Designing a minibinder against a gammaproteobacterial outer membrane protein

The target was an outer membrane protein from Gammaproteobacteria, or possibly one domain of it.

Target sequence: MAKTQSVADLSWSVGIRRNEEINQSALVAGFSMPLFSGKRAQGRIESALAAKNEVIFREESTLLSLHTQLYKAYTGREQSIAAVNQLKSEIIPNLRLSLEQTQTAYRRGLYSYLDLLSARRELLQAKQALIDSATAAVRYGIEVEQLTAVPLTAEASL

Starting binder sequence: SDDDDDDDEIEELREELQAALIALWEAIEEYFEIMNSPDREERRRAAEDVLEKYEEYSRLSRELMEALEEDDD

Modelled complex:
Amino acid sequence: MAKTQSVADLSWSVGIRRNEEINQSALVAGFSMPLFSGKRAQGRIESALAAKNEVIFREESTLLSLHTQLYKAYTGREQSIAAVNQLKSEIIPNLRLSLEQTQTAYRRGLYSYLDLLSARRELLQAKQALIDSATAAVRYGIEVEQLTAVPLTAEASL
Amino acid sequence: SDDDDDDDEIEELREELQAALIALWEAIEEYFEIMNSPDREERRRAAEDVLEKYEEYSRLSRELMEALEEDDD
Repeated sequence: MAKTQSVADLSWSVGIRRNEEINQSALVAGFSMPLFSGKRAQGRIESALAAKNEVIFREESTLLSLHTQLYKAYTGREQSIAAVNQLKSEIIPNLRLSLEQTQTAYRRGLYSYLDLLSARRELLQAKQALIDSATAAVRYGIEVEQLTAVPLTAEASL
Repeated sequence: SDDDDDDDEIEELREELQAALIALWEAIEEYFEIMNSPDREERRRAAEDVLEKYEEYSRLSRELMEALEEDDD
């Protein structure tokens, strides 16, 4: 049965179900009580609603933070793995070939020693980037596993 | 003699760093080989091995750089 929802539902106990409205003292007490009790009851209702809303907001903020952390960790892992694959399959092999060609040209007097050093530096920098990217992928992977495992065990038991 | 000792220390650090790099790379390759395994403990063990090897590599790299800077001075 649908009733018109109104603030009056919070005040229904005063007037509708009590036959004491026939008594004038009950009406005055009811009127006086609604004014003073209404503010106190309204204040308690507002405080309870604020506390409930704070809990709901805190839960939503926590869930958003966890989703953001998981998204960042997952995205970071995928980007790091992509970097590892590109370095291993394309960049480092190309730099090794370039270094070999530069070494040959240097031995034939076609390239300077500075050209040789530059080619070696580029290869070393790419190898360092590979290590850093692989380690980052591992760190992000640990973070993803922590975010997906720990809350389910401690928190979501039903 | 002091110069000879410093050169020996630097060479020893270079050898240790190379060994640490090889160990780190082997750990990285193992992790990438099993990173999609359904065995969570296997993934965790491999990941921890990588991080341990990376810390050792980073430590030795820092020690070598410090030794080279002192030798230059």

All structures and effects on binding described here were computed predictions, plausible but not measured.

The first variant carried the edit A47P, following which predicted binding fell far below that of the starting design, the initial baseline. Ala47, in the binder's second helix, had rested against the target's Ile142, whereas the proline variant could not be placed on the target with confidence. Proline lacks the backbone NH that a helix uses for hydrogen bonding, so it probably distorted the binding face. The edit was dropped.

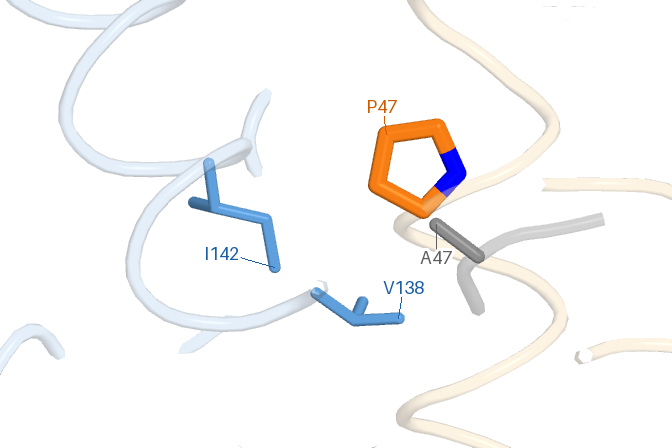
The A47P edit beside target Val138 and Ile142, with the old side chain in gray, the new one in orange and target residues in blue. Here and below, any dashes link polar atoms that lie close in one sampled model; the text counts only contacts that most of the models share.

Under F32V, R40M and V50M, modelled binding was severely impaired, and the baseline stood. Phe32, in the binder's first helix, had covered a nonpolar patch formed by the target's Ile81, Val84, Ala134 and Ala137. In the second helix, Val50 had met target Val138, while Arg40 only grazed target Glu145 and Ala149. The variant had no reliable bound arrangement. Valine may have been too short to replace the aromatic ring, but the three effects could not be separated.

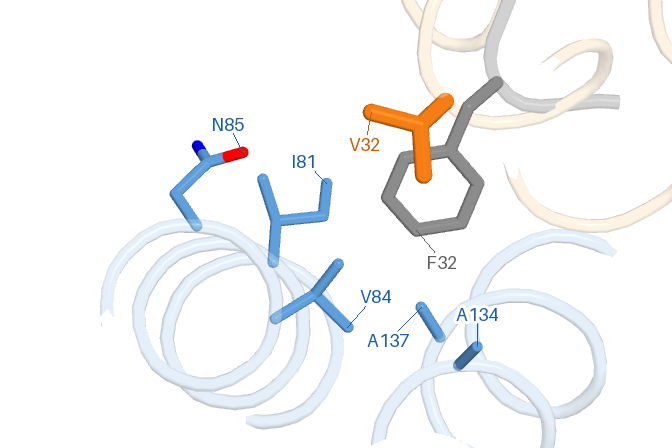
The F32V edit with target Ile81, Val84, Asn85, Ala134 and Ala137.

For R62Q, the predicted verdict was neutral for binding. Neither arginine nor glutamine at this second-helix position made a lasting contact with the target, which probably explained the tolerance. Elsewhere the binder's Leu51 gained a contact with target Arg139, without evident benefit. The edit was not kept.

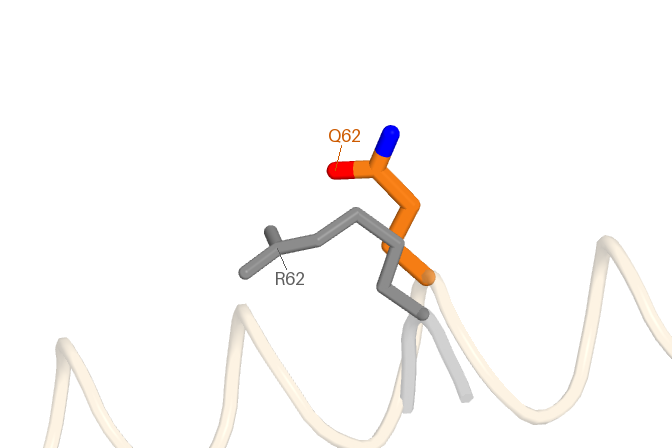
The R62Q edit, with no target residue near enough to be drawn.

Following I28M, R40V and R43V, predicted binding was reduced, and the set was discarded. In the binder's first helix, Met28 kept isoleucine's contact with target Ala134 and also reached target Ile131. Val40 only brushed target Glu145, much as arginine had, but Val43 lost the salt bridge that Arg43 had made to that glutamate. Leaving the carboxylate without its partner was a likely cost, although no variant tested this alone.

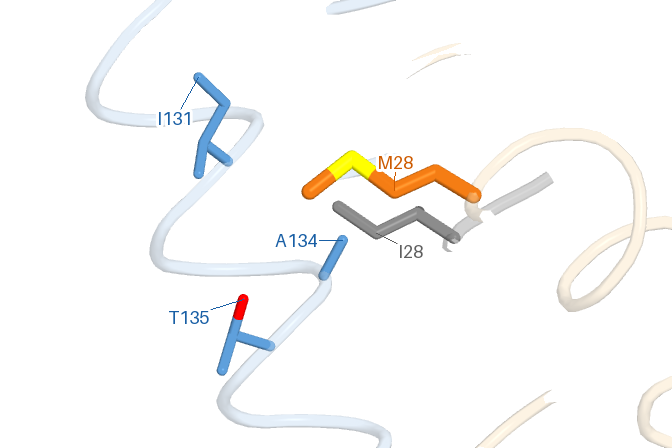
The I28M edit with target Ile131, Ala134 and Thr135.

Computed binding improved under L17F, I34V and R44M. Binder positions 17 and 34, in the first helix, had no stable contact with the target before or after. Arg44, in the second helix, had none either, but Met44 lay against the target's Ile142 and Glu145. A flexible, nonpolar methionine suits an isoleucine and the carbon stem of a glutamate, so it may have extended the interface, though the other edits could have contributed. All three entered the new baseline.

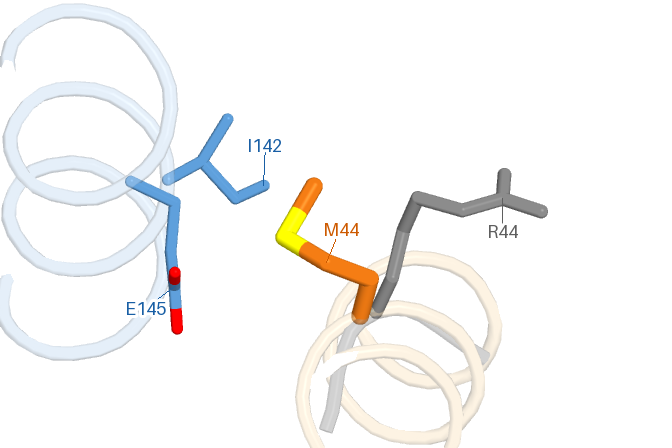
The R44M edit with target Ile142 and Glu145.

The variant with Y31H was predicted to be destabilizing for binding and was set aside. Tyr31, in the binder's first helix, had leaned on target Val138, and histidine did the same, so no lost contact explained the result. The smaller, more polar ring perhaps covered the valine less well.

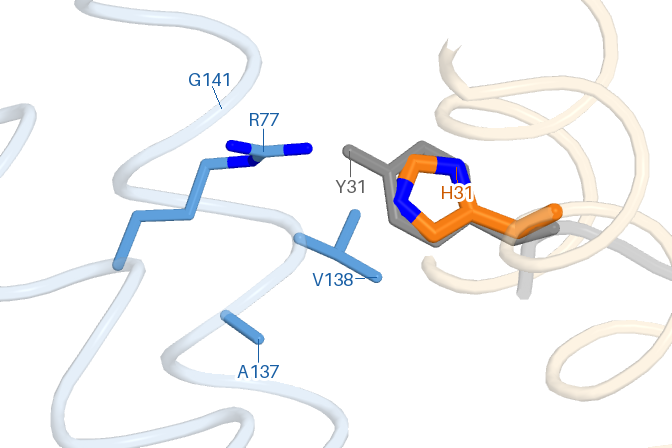
The Y31H edit with target Arg77, Ala137, Val138 and Gly141.

Following Y57S, predicted binding dropped sharply. Tyr57, in the binder's second helix, had formed a hydrogen bond with target Gln128 and lain against target Ile131, and serine did neither. Both side chains carry a hydroxyl, but tyrosine holds it at the end of a broad ring, and serine apparently lacked both the reach and the nonpolar surface. The baseline kept its tyrosine.

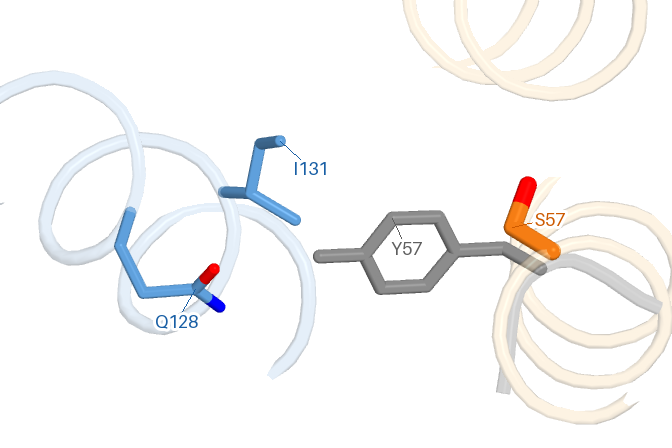
The Y57S edit with target Gln128 and Ile131.

Under V50I, modelled binding was greatly impaired, and valine was retained. Both residues at binder position 50 touched target Val138, so the contacts did not account for so large a loss. One possibility was a fit too close to accept an extra methylene group. An edit that is chemically conservative can still be disruptive where space is limited.

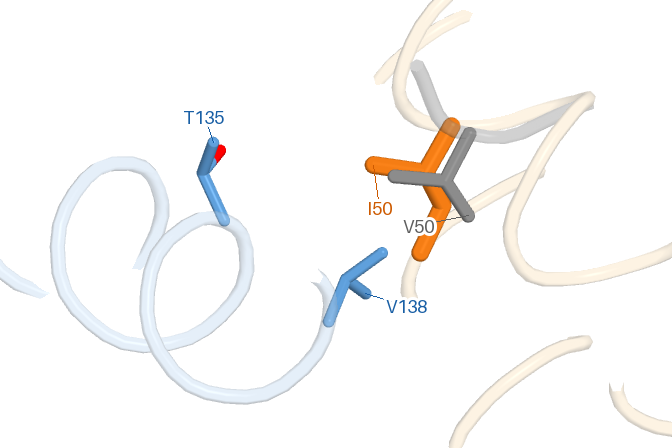
The V50I edit with target Thr135 and Val138.

For L24H, R40W and L51F, the predicted verdict was strongly destabilizing, and none was kept. In the baseline, the binder's first-helix Leu24 lightly touched target Ile131, Arg40 now formed a salt bridge with target Glu145, and second-helix Leu51 sat against target Val138 and Ile142. No dependable complex emerged for the variant. Added polarity beside an isoleucine, a lost charge pair and greater bulk could each have played a part.

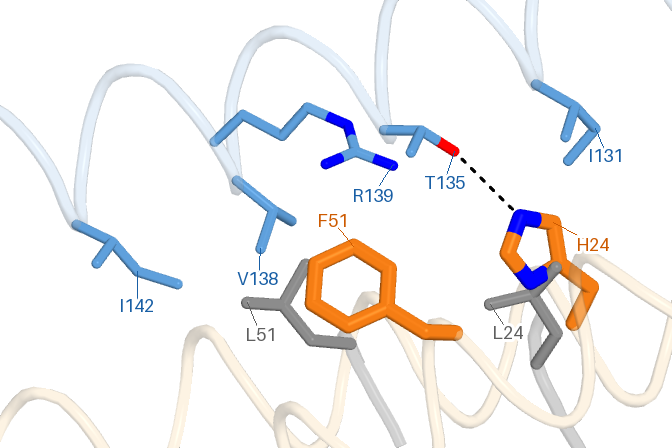
The L51F and L24H edits with target Ile131, Thr135, Val138, Arg139 and Ile142.

Following F32I, V50M and L51A, predicted binding was much reduced, leaving the baseline unchanged. The binder's Phe32 had covered target Ile81, Val84 and Ala134, its Val50 and Leu51 had shared target Val138, and Leu51 had also met target Ile142. The variant's position on the target was uncertain. Every replacement was still nonpolar, which suggested that this surface required particular shapes as well as hydrophobicity.

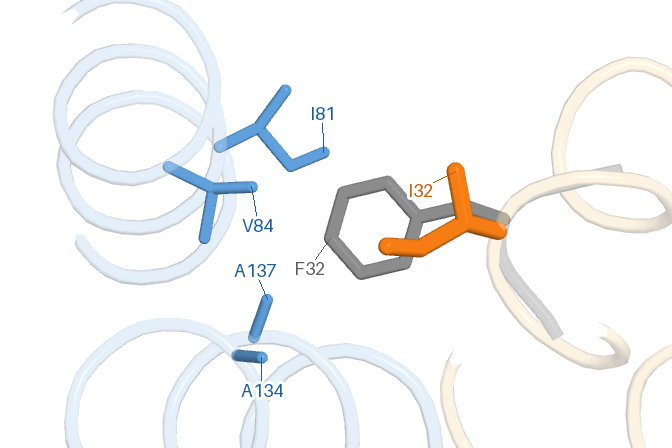
The F32I edit, with the variant laid onto the earlier design's pose, beside target Ile81, Val84, Ala134 and Ala137.

Under W25E, binding was predicted to improve. Trp25, in the binder's first helix, had rested on target Leu130, whereas glutamate made no persistent contact. The contacts therefore did not explain the gain. The bulky ring may have been awkward at the edge of the interface, where a charged side chain could face water instead. This variant became the baseline.

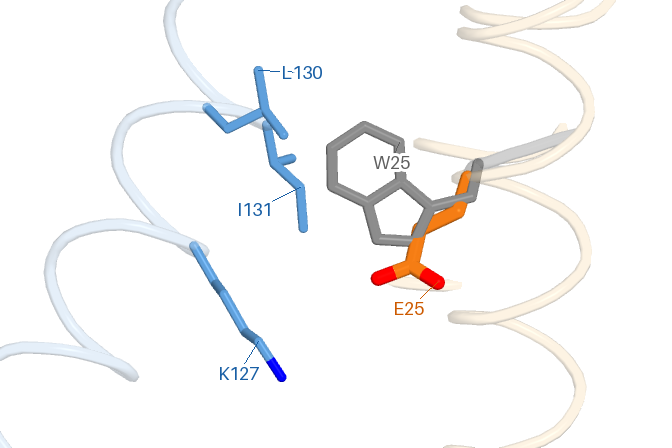
The W25E edit with target Lys127, Leu130 and Ile131.

The variant combining M35F and R40M was computed to be highly destabilizing for binding and was not pursued. Met35, in the loop between the binder's helices, had touched target Ile81. Phenylalanine lay against target Arg77 instead, and the binder's Phe32 also lost its hold on that isoleucine. Met40 gave up arginine's salt bridge and merely skimmed target Glu145 and Pro151. Uncovering the isoleucine, losing the charge pair or both could have been responsible.

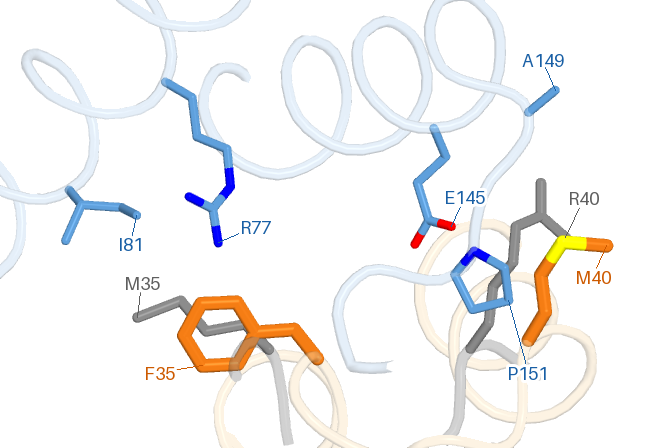
The M35F and R40M edits with target Arg77, Ile81, Glu145, Ala149 and Pro151.

Following M35K and S61K, predicted binding was enhanced. The binder's Lys35 preserved methionine's contact with target Ile81 and added a backbone hydrogen bond to target Arg77. Lysine's long, unbranched carbon chain probably stood in for methionine in a way that phenylalanine had not. In the second helix, Ser61 had made no lasting contact, but the longer Lys61 formed a hydrogen bond with target Gln128. Neither edit was tested alone, and both passed into the baseline.

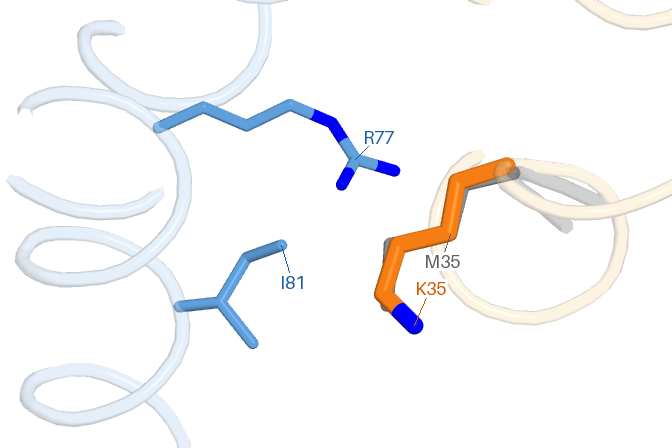
The M35K edit with target Arg77 and Ile81.

Modelled binding was essentially preserved under E29D and L68V. In the binder's first helix, Asp29 formed a salt bridge with target Lys88, where Glu29 had had no regular partner. Position 68, in the second helix, did not engage the target in either form. A charge pair exposed to water often gains little over the hydration it replaces, which may have applied here. Neither edit was adopted.

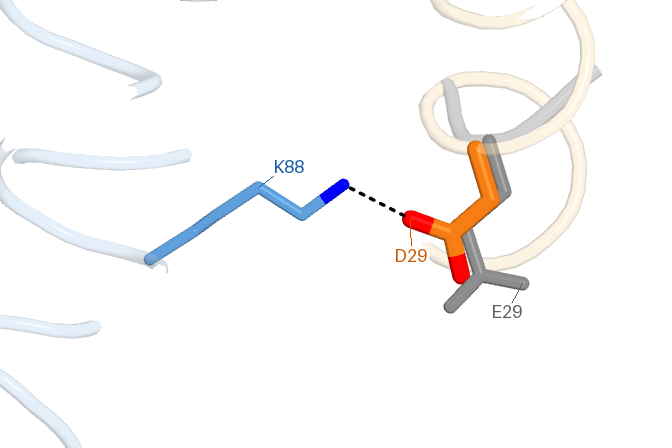
The E29D edit with target Lys88.

For L13A, E30Y and R45E, the predicted verdict was neutral, and the baseline stayed. Binder positions 13 and 30 in the first helix and 45 in the second made no sustained target contact before or after. That probably explained why substantial changes in size, and even a charge reversal, were tolerated.

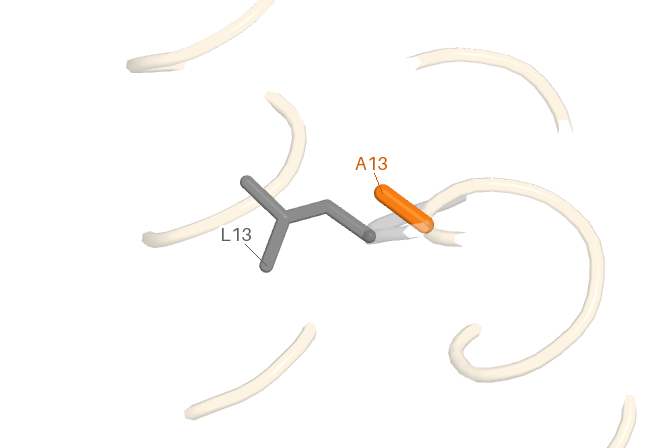
The L13A edit, with no target residue close enough to be drawn.

Following F32M, R40A and Y57Q, predicted binding was reduced, and the edits were dropped. Of the patch covered by the binder's Phe32, methionine retained target Val84 but lost target Ile81 and Ala134. Ala40 could not pair with target Glu145, and Gln57 reproduced neither tyrosine's hydrogen bond to target Gln128 nor its contact with target Ile131. All three sites lost interactions, so the cost could not be assigned to any one.

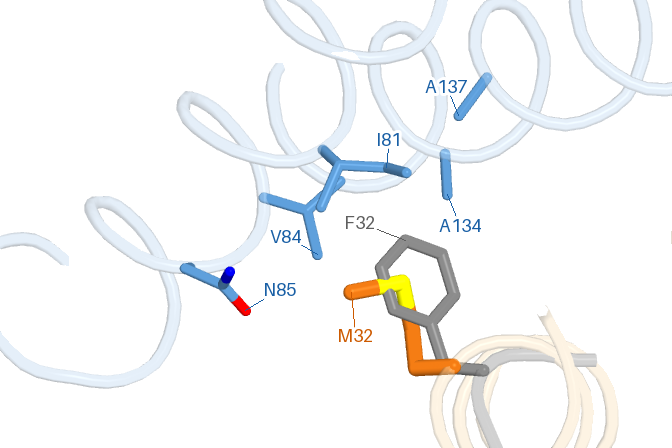
The F32M edit with target Ile81, Val84, Asn85, Ala134 and Ala137.

Under Y31H, R40G and K61Y, computed binding was severely impaired, and the baseline held. The binder's Tyr31 had met target Val138, Arg40 had paired with target Glu145, and Lys61 had formed a hydrogen bond with target Gln128. The variant yielded no trustworthy binding geometry. Y31H alone had cost less on an earlier baseline, so the other edits probably added to the damage, perhaps by removing polar contacts or through glycine loosening the helix.

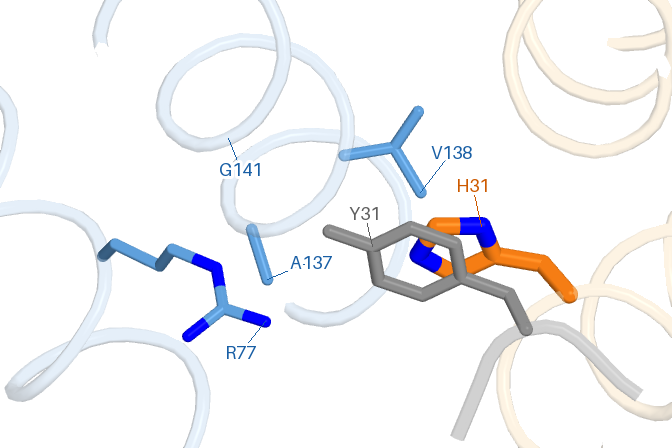
The Y31H edit with target Arg77, Ala137, Val138 and Gly141.

The variant with L51F alone was predicted to be destabilizing for binding, and leucine was retained. The binder's Phe51 kept leucine's contacts with target Val138 and Ile142 and added target Arg139. Elsewhere, the binder's Phe32 gained target Ala137, while its Ile28 lost target Ile131. These distant changes suggested that the larger ring had shifted the binder, adding local contact at the expense of the overall fit.

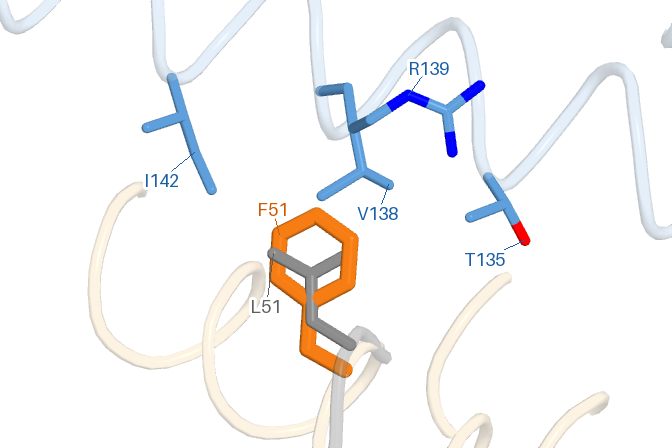
The L51F edit with target Thr135, Val138, Arg139 and Ile142.

The best design overall carried L17F, W25E, I34V, M35K, R44M and S61K. It was predicted to bind far better than the starting design, and its interface was modelled with confidence.

Final binder sequence: SDDDDDDDEIEELREEFQAALIALEEAIEEYFEVKNSPDREERMRAAEDVLEKYEEYSRLKRELMEALEEDDD

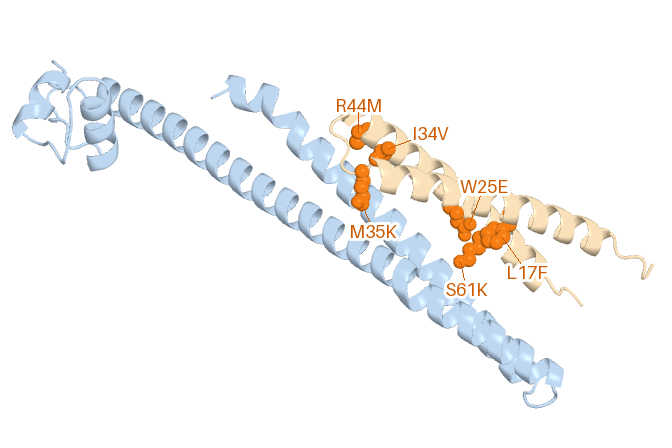
The whole final complex, with the target in pale blue, the binder in pale orange and the side chains that differ from the start as orange spheres.

The predictions favored a binder that laid closely fitted nonpolar side chains along the target's Ile131, Ala134, Val138 and Ile142 and across to its Ile81 and Val84. The binder's Leu24, Ile28, Tyr31 and Phe32 supplied this surface from one helix, and Met44, Ala47, Val50, Leu51, Tyr54 and Tyr57 from the other. Single edits gave the clearest support to tyrosine at 31 and 57, alanine at 47, valine at 50 and leucine at 51, and to glutamate over tryptophan at 25. The case for phenylalanine at 32 and methionine at 44 rested on combined edits.

Around that core, the favored design met the target's polar groups with suitable partners. The binder's Arg40 and Arg43 paired with target Glu145, its Tyr57 and Lys61 formed hydrogen bonds with target Gln128, and its loop residues Lys35 and Asn36 did so with target Arg77. The predictions argued against proline within the contacting helix, extra bulk at binder positions 50 and 51, smaller replacements for the aromatic residues at 31, 32 and 57, and sets of edits that removed the arginines facing target Glu145.